The binder covers a patch of strands and connecting loops on a YopX protein domain-containing protein from Bacillota, where acidic side chains lie among aromatic and aliphatic ones. It is a 117-residue nanobody (VHH), numbered sequentially along its chain rather than by an antibody scheme.

Target sequence: MAKFEWIEFEVTEDIYWDDWGRFVKVFSKGQICKGKLYDDGVIVAESPYYEGISDSVDLSRIKILHDN

Starting binder sequence: EVQLVESGGGLVQPGGSLRLSCAASGGTSRYNAMGWFRQAPGKEREFVAAIYLGSGSTAYADSVKGRFTISADNSKNTAYLQMNSLKPEDTAVYYCAKKSSPNGYDWGQGTLVTVSS

Every structure here is computed, so read each effect on binding as a prediction, not a measurement. Each design makes one or two swaps in the baseline, the best binder up to that point, and is compared with it.

What is the verdict on Y52D/P102E: tighter, looser, or the same binding? Looser, by prediction. In the baseline, Tyr52 in CDR2 hydrogen-bonds to the target's Asp19 and rests against its Gly52 and Ile53. Pro102 in CDR3 lies against the target's Trp17, Asp55 and Ser56, and forms a backbone-to-backbone hydrogen bond with its Asp18. After the swaps, the binder cannot be placed reliably on the target. Both trade a ring for a negative charge near target aspartates, so repulsion and lost packing are plausible causes, though neither swap can be blamed individually.

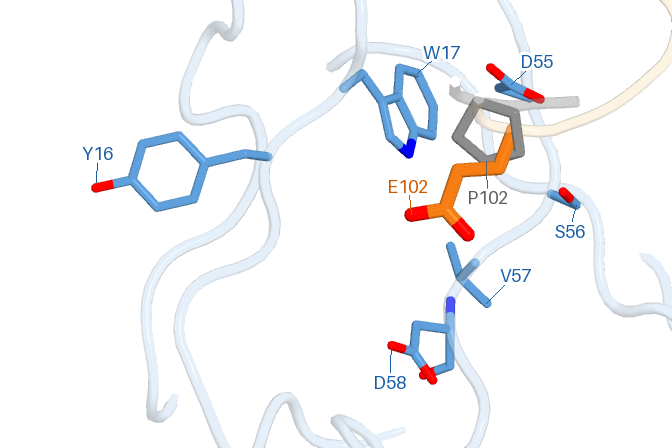
The P102E swap near the target's Trp17, Asp55 and Ser56, with the old side chain in gray, the new one in orange and target residues in blue. Dashes in these pictures mark polar contacts in a single prediction; only those that persist from model to model count as bonds in the text.

What does K99T do to the binder's affinity for the target? It lowers the predicted affinity. Lys99 in CDR3 hydrogen-bonds to the backbone of the target's Asp18 and leans against its Trp20. With threonine, no dependable arrangement of the complex emerges. A short, branched side chain probably lacks the reach for both jobs, and the swap also removes a positive charge facing an acidic surface.

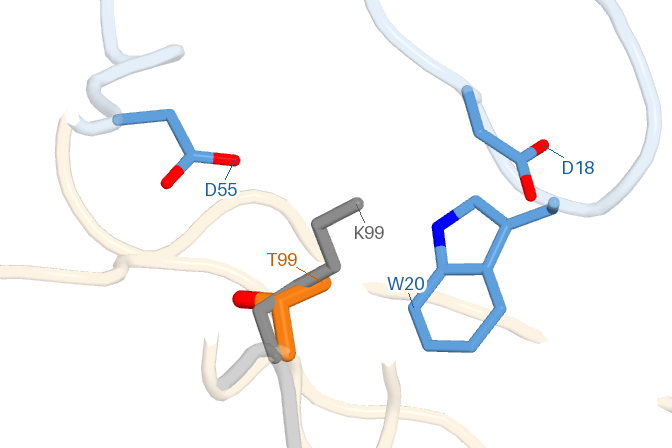
The K99T swap beside the target's Asp18, Trp20 and Asp55.

Weaker or stronger: the binder with N103D? Neither, as predicted binding is about the same. Asn103 in CDR3 hydrogen-bonds to the backbone of the target's Asp18 and also packs against that residue. Aspartate keeps the bond but loses the packing. The two side chains are alike in shape and both can accept a hydrogen bond, which may explain the tolerance. The baseline keeps asparagine.

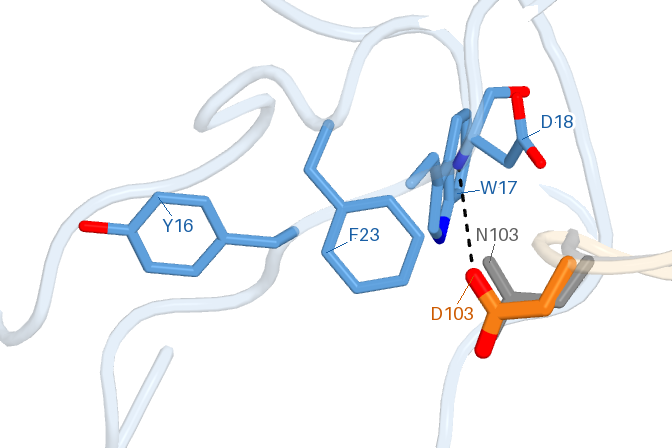
The N103D swap near the target's Trp17, Asp18 and Phe23.

How does S57T/S101G change affinity for the target? It is predicted to raise it. Ser57 in CDR2 only grazes the target's Glu51, and threonine brushes its Gly52 as well. Ser101 in CDR3 is just within reach of the target's Asp55, while glycine also skims its Ser56. Elsewhere, the binder's Ser55 gains a hydrogen bond to the backbone of target Gly52, and Pro102 loses its packing with target Ser56. The loops may be settling into a better fit, but the credit cannot be divided between the swaps. Both enter the baseline.

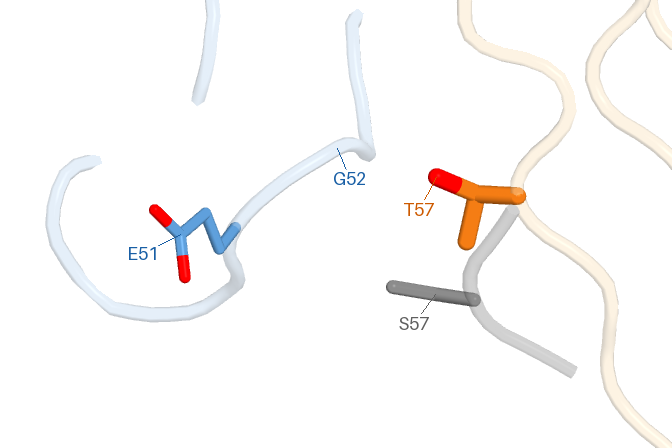
The S57T swap beside the target's Glu51 and Gly52.

True or false: Y105S would impair recognition of the target? True, and the predicted loss is large. Tyr105 in CDR3 fits against the target's Asp18 and Trp20, hydrogen-bonding to Asp18 and to the backbone of both residues. The serine design yields no trustworthy model of the complex. Serine retains a hydroxyl, but it probably cannot deliver that group to the same place, and it has no ring to lay against the tryptophan.

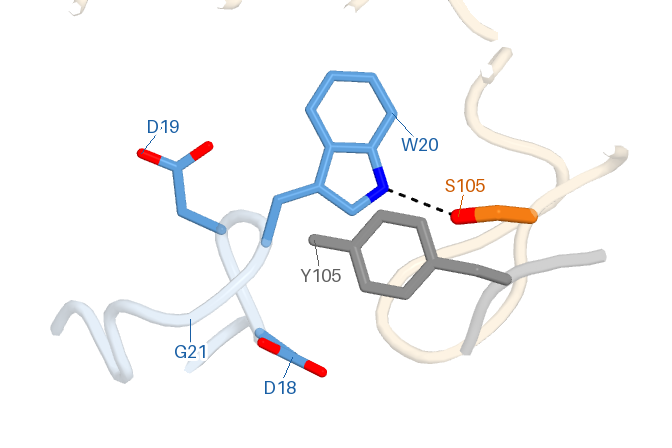
The Y105S swap beside the target's Asp18, Asp19 and Trp20.

Does G35A/Y105H give tighter, looser, or the same binding? Looser, in the prediction. Gly35 in CDR1 has only glancing contact with the target's Trp20, and alanine packs against it. His105 keeps a ring against Trp20 too, but loses tyrosine's hydrogen bonds and its packing with target Asp18. In CDR2, Tyr52 gains contact with the target's Gly52 while Ser55 loses its bond to that residue's backbone. The missing hydrogen bonds are a plausible cause, although crowding by alanine cannot be excluded.

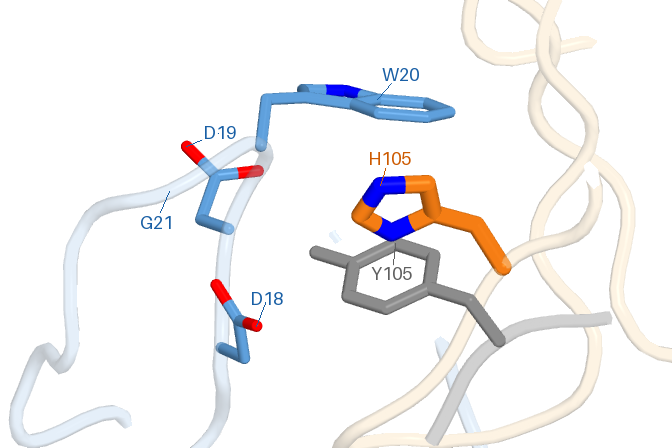
The Y105H swap beside the target's Asp18 and Trp20.

What does G101L do to the binder's affinity? It lowers the predicted affinity sharply. Gly101 sits at the edge of contact with the target's Asp55 and Ser56, and with leucine there the binder finds no convincing position on the target. A bulky hydrophobic group may fit poorly beside these polar residues, or CDR3 may need a bend that comes more easily with a small residue.

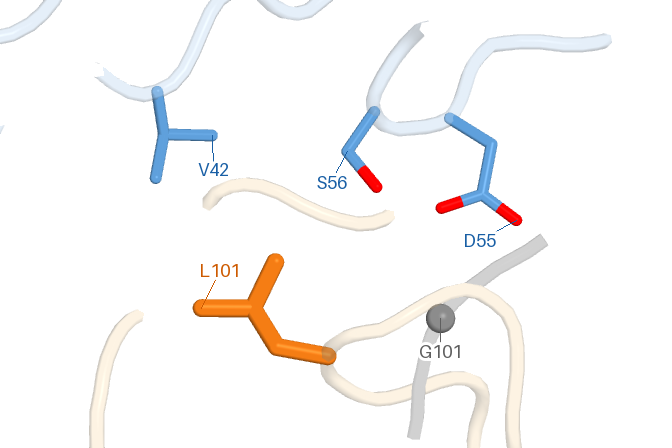
The G101L swap near the target's Val42, Asp55 and Ser56.

Weaker or stronger: the binder with G35N? Much weaker, by prediction. Gly35 lies just beside the target's Trp20, which the binder's Ala33, Phe37, Phe47 and Ala50 help to enclose. Asparagine leaves the modeled binding arrangement unresolved. Its amide probably crowds this largely hydrophobic pocket and finds few hydrogen-bonding partners there.

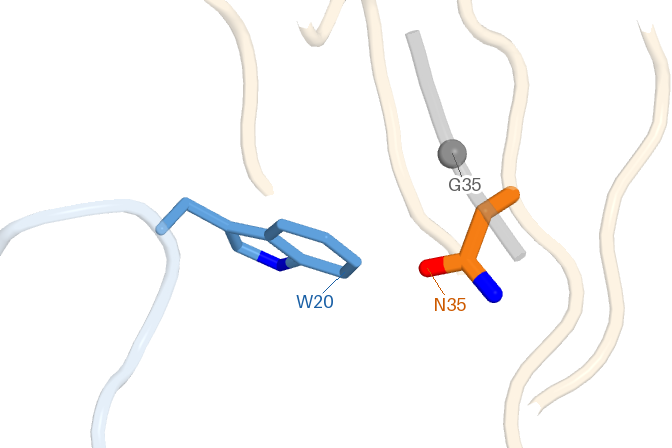
The G35N swap beside the target's Trp20.

How does R30K change affinity for the target? It is expected to raise it. Arg30 in CDR1 rests against the target's Tyr38 and forms a salt bridge with its Asp40, and lysine does the same. Both offer a hydrocarbon stem for the ring and a positive tip for the carboxylate, so the contacts do not explain the gain. Lys30 joins the baseline.

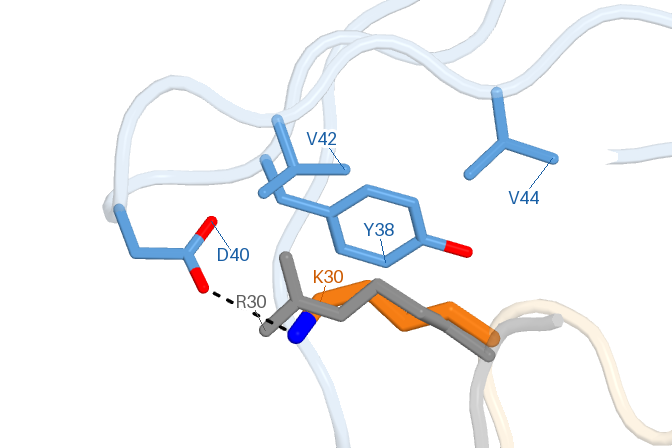
The R30K swap among the target's Tyr38, Asp40, Val42 and Val44.

True or false: Y52P would impair recognition of the target? True, with a severe predicted loss. In the current baseline, Tyr52 hydrogen-bonds to the target's Trp20 and lies against its Ile53. Proline does neither and merely brushes target Gly52. The binder's Ala33 also loses its packing with Trp20, and its Ser55 loses both packing and a backbone hydrogen bond with target Gly52. This wider disturbance suggests that proline reshapes CDR2 as well as removing a useful aromatic side chain.

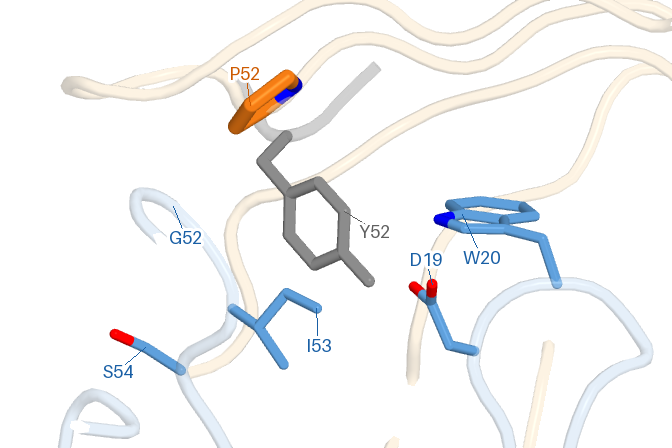
The Y52P swap near the target's Trp20, Gly52 and Ile53.

What is the verdict on G101K: tighter, looser, or the same binding? Far looser, as modeled. Glycine skims the target's Asp55 and Ser56, whereas lysine only grazes Asp55 and forms no salt bridge with it. The binder's Pro102 loses its packing with Asp55, and Thr57 loses a hydrogen bond to the backbone of target Glu51. Tyr52 and Tyr105 gain bonds to the target's Asp19 and Asp18 backbone, respectively, which evidently do not compensate. Since leucine also fares badly here, the likely problem is size or loop shape, even when the charge looks complementary.

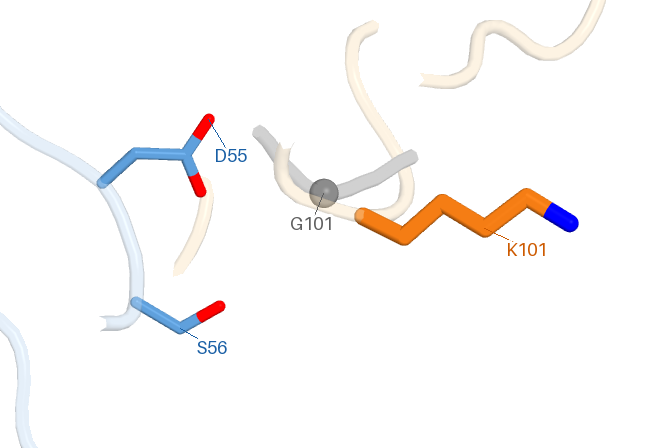
The G101K swap beside the target's Asp55 and Ser56.

What does Y31F/K99G do to the binder's affinity? It greatly lowers the predicted affinity. Tyr31 in CDR1 sits against the target's Asp55 and Ser56, while Lys99 reaches its Trp20 and the backbone of its Asp18. With both swaps, no credible bound arrangement is found. Phenylalanine removes only a hydroxyl, whereas glycine removes the entire lysine side chain. The earlier result with threonine makes position 99 the likelier culprit, but the effect of Y31F alone is unknown.

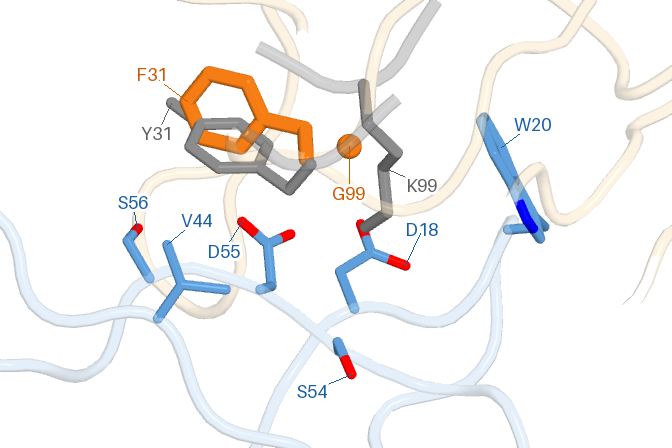
The Y31F/K99G swaps near the target's Asp18, Trp20, Asp55 and Ser56.

Weaker or stronger: the binder with S100R? Stronger, by prediction. Neither serine nor arginine at this CDR3 position makes a persistent contact with the target, so no direct interaction accounts for the result. The added positive charge might attract the acidic target from a distance, or arginine might influence the loop's shape. Arg100 is carried into the baseline.

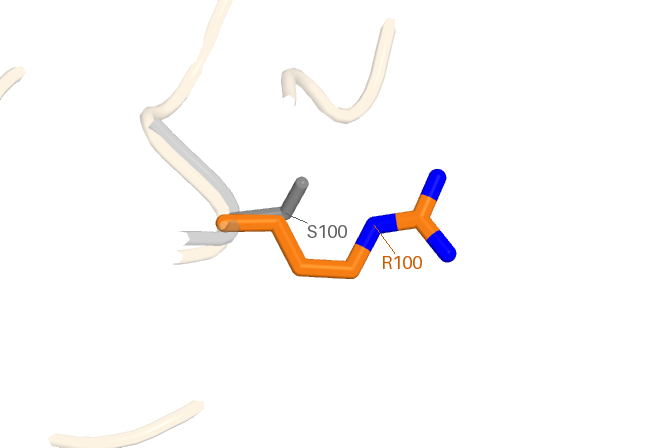
The S100R swap, with no target residue close enough to be drawn.

How does Y31K change affinity for the target? It is predicted to lower it. Tyr31 lies against the target's Asp55 and Ser56, but lysine holds no lasting contact, despite the nearby negative charge. The binder's Lys30 picks up packing with target Val42, which is apparently not enough to make up for it. A broad, rigid ring seems to cover this surface better than a flexible charged chain.

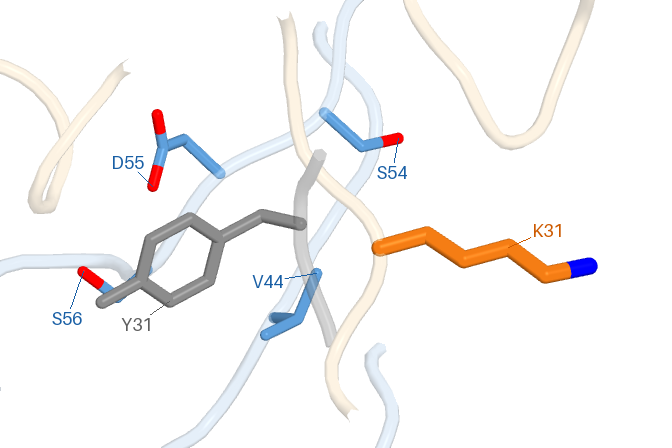
The Y31K swap near the target's Val44, Asp55 and Ser56.

True or false: K30R/T57S would impair recognition of the target? True, and by a wide predicted margin. Both swaps restore starting residues. Arg30 keeps lysine's contact with the target's Tyr38 and salt bridge with its Asp40, and adds packing with its Val44. Thr57 now rests against target Gly52, and serine exchanges that contact for a hydrogen bond to the backbone of target Glu51. The binder's Tyr52 also gains a bond to the target's Asp19 and packing with its Gly52. These richer contacts do not explain the decline. Its direction agrees with the earlier preference for lysine at position 30, but the share due to T57S is unknown.

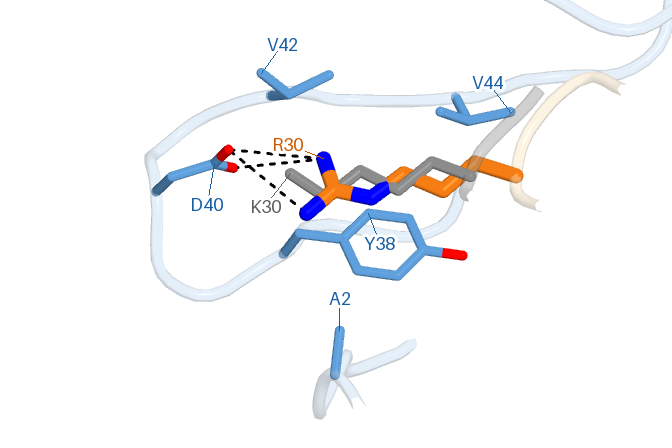
The K30R swap among the target's Tyr38, Asp40, Val42 and Val44.

Does A97I give tighter, looser, or the same binding? Looser, according to the prediction. Ala97, at the base of CDR3, makes only light contact with the target's Trp20. Isoleucine packs against that ring, and the binder's Tyr52 gains packing with it too. The added contacts offer no direct explanation for the loss, though a larger, branched side chain may strain a pocket that already fits the tryptophan.

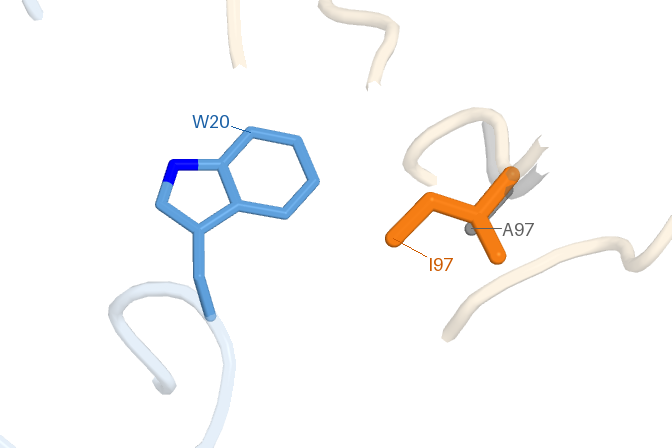
The A97I swap beside the target's Trp20.

What does Y52R/Y105W do to the binder's affinity? It lowers the predicted affinity steeply. In the baseline, Tyr52 hydrogen-bonds to the target's Trp20 and meets its Ile53, while Tyr105 packs against and hydrogen-bonds with its Asp18 and Trp20. The new design cannot be positioned on the target with any certainty. Arginine gives up the aromatic ring, and tryptophan is bulkier and lacks the hydroxyl. Either could spoil the fit around Trp20, and their effects cannot be separated.

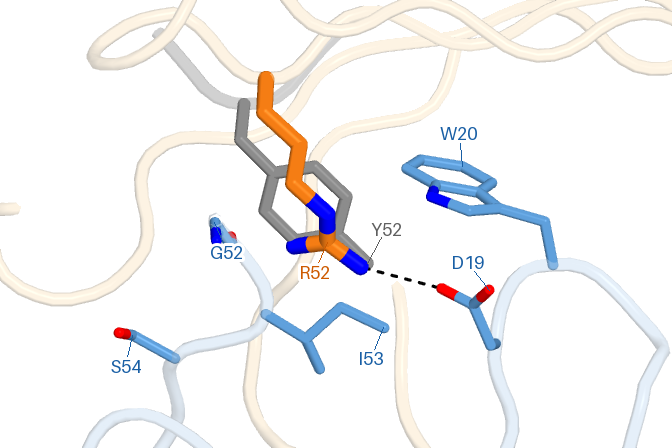
The Y52R swap near the target's Asp19, Trp20 and Ile53.

The best design overall carries R30K/S57T/S100R/S101G. It is predicted to bind far better than the starting nanobody, although its modeled interface is only moderately certain.

Final binder sequence: EVQLVESGGGLVQPGGSLRLSCAASGGTSKYNAMGWFRQAPGKEREFVAAIYLGSGTTAYADSVKGRFTISADNSKNTAYLQMNSLKPEDTAVYYCAKKRGPNGYDWGQGTLVTVSS

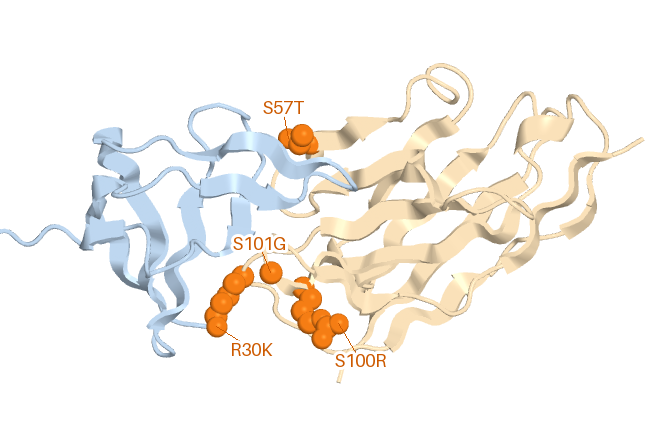
The whole final complex, with the target in pale blue, the binder in pale orange and the side chains that differ from the start as orange spheres.

The predictions favor a binder built around the target's Trp20 and Asp18. The binder's Ala33, Phe37, Phe47 and Ala50 form a hydrophobic seat for the tryptophan, with small residues preferred at neighboring positions 35 and 97. A long lysine at 99 and a tyrosine at 105 each combine packing against Trp20 with hydrogen bonding to Asp18. Pro102 and Asn103 bond to the Asp18 backbone and lie against the target's Trp17 and Phe23, respectively, and position 103 also tolerates aspartate.

Around that center, the predictions favor tyrosine at binder position 52 for the target's Trp20 and Ile53, tyrosine at 31 for its Asp55 and Ser56, and lysine at 30 for its Tyr38 and Asp40. The binder's Ser55 and Thr57 cover target Gly52, with Thr57 and Gly101 favored as a pair, and Arg100 helps without steady contact. The predictions weigh against bulk at 101, crowding the Trp20 pocket, shortening Lys99 and replacing the interface tyrosines with the residues tried. An extra contact, or a positive charge beside an aspartate, is not in itself enough to improve predicted binding.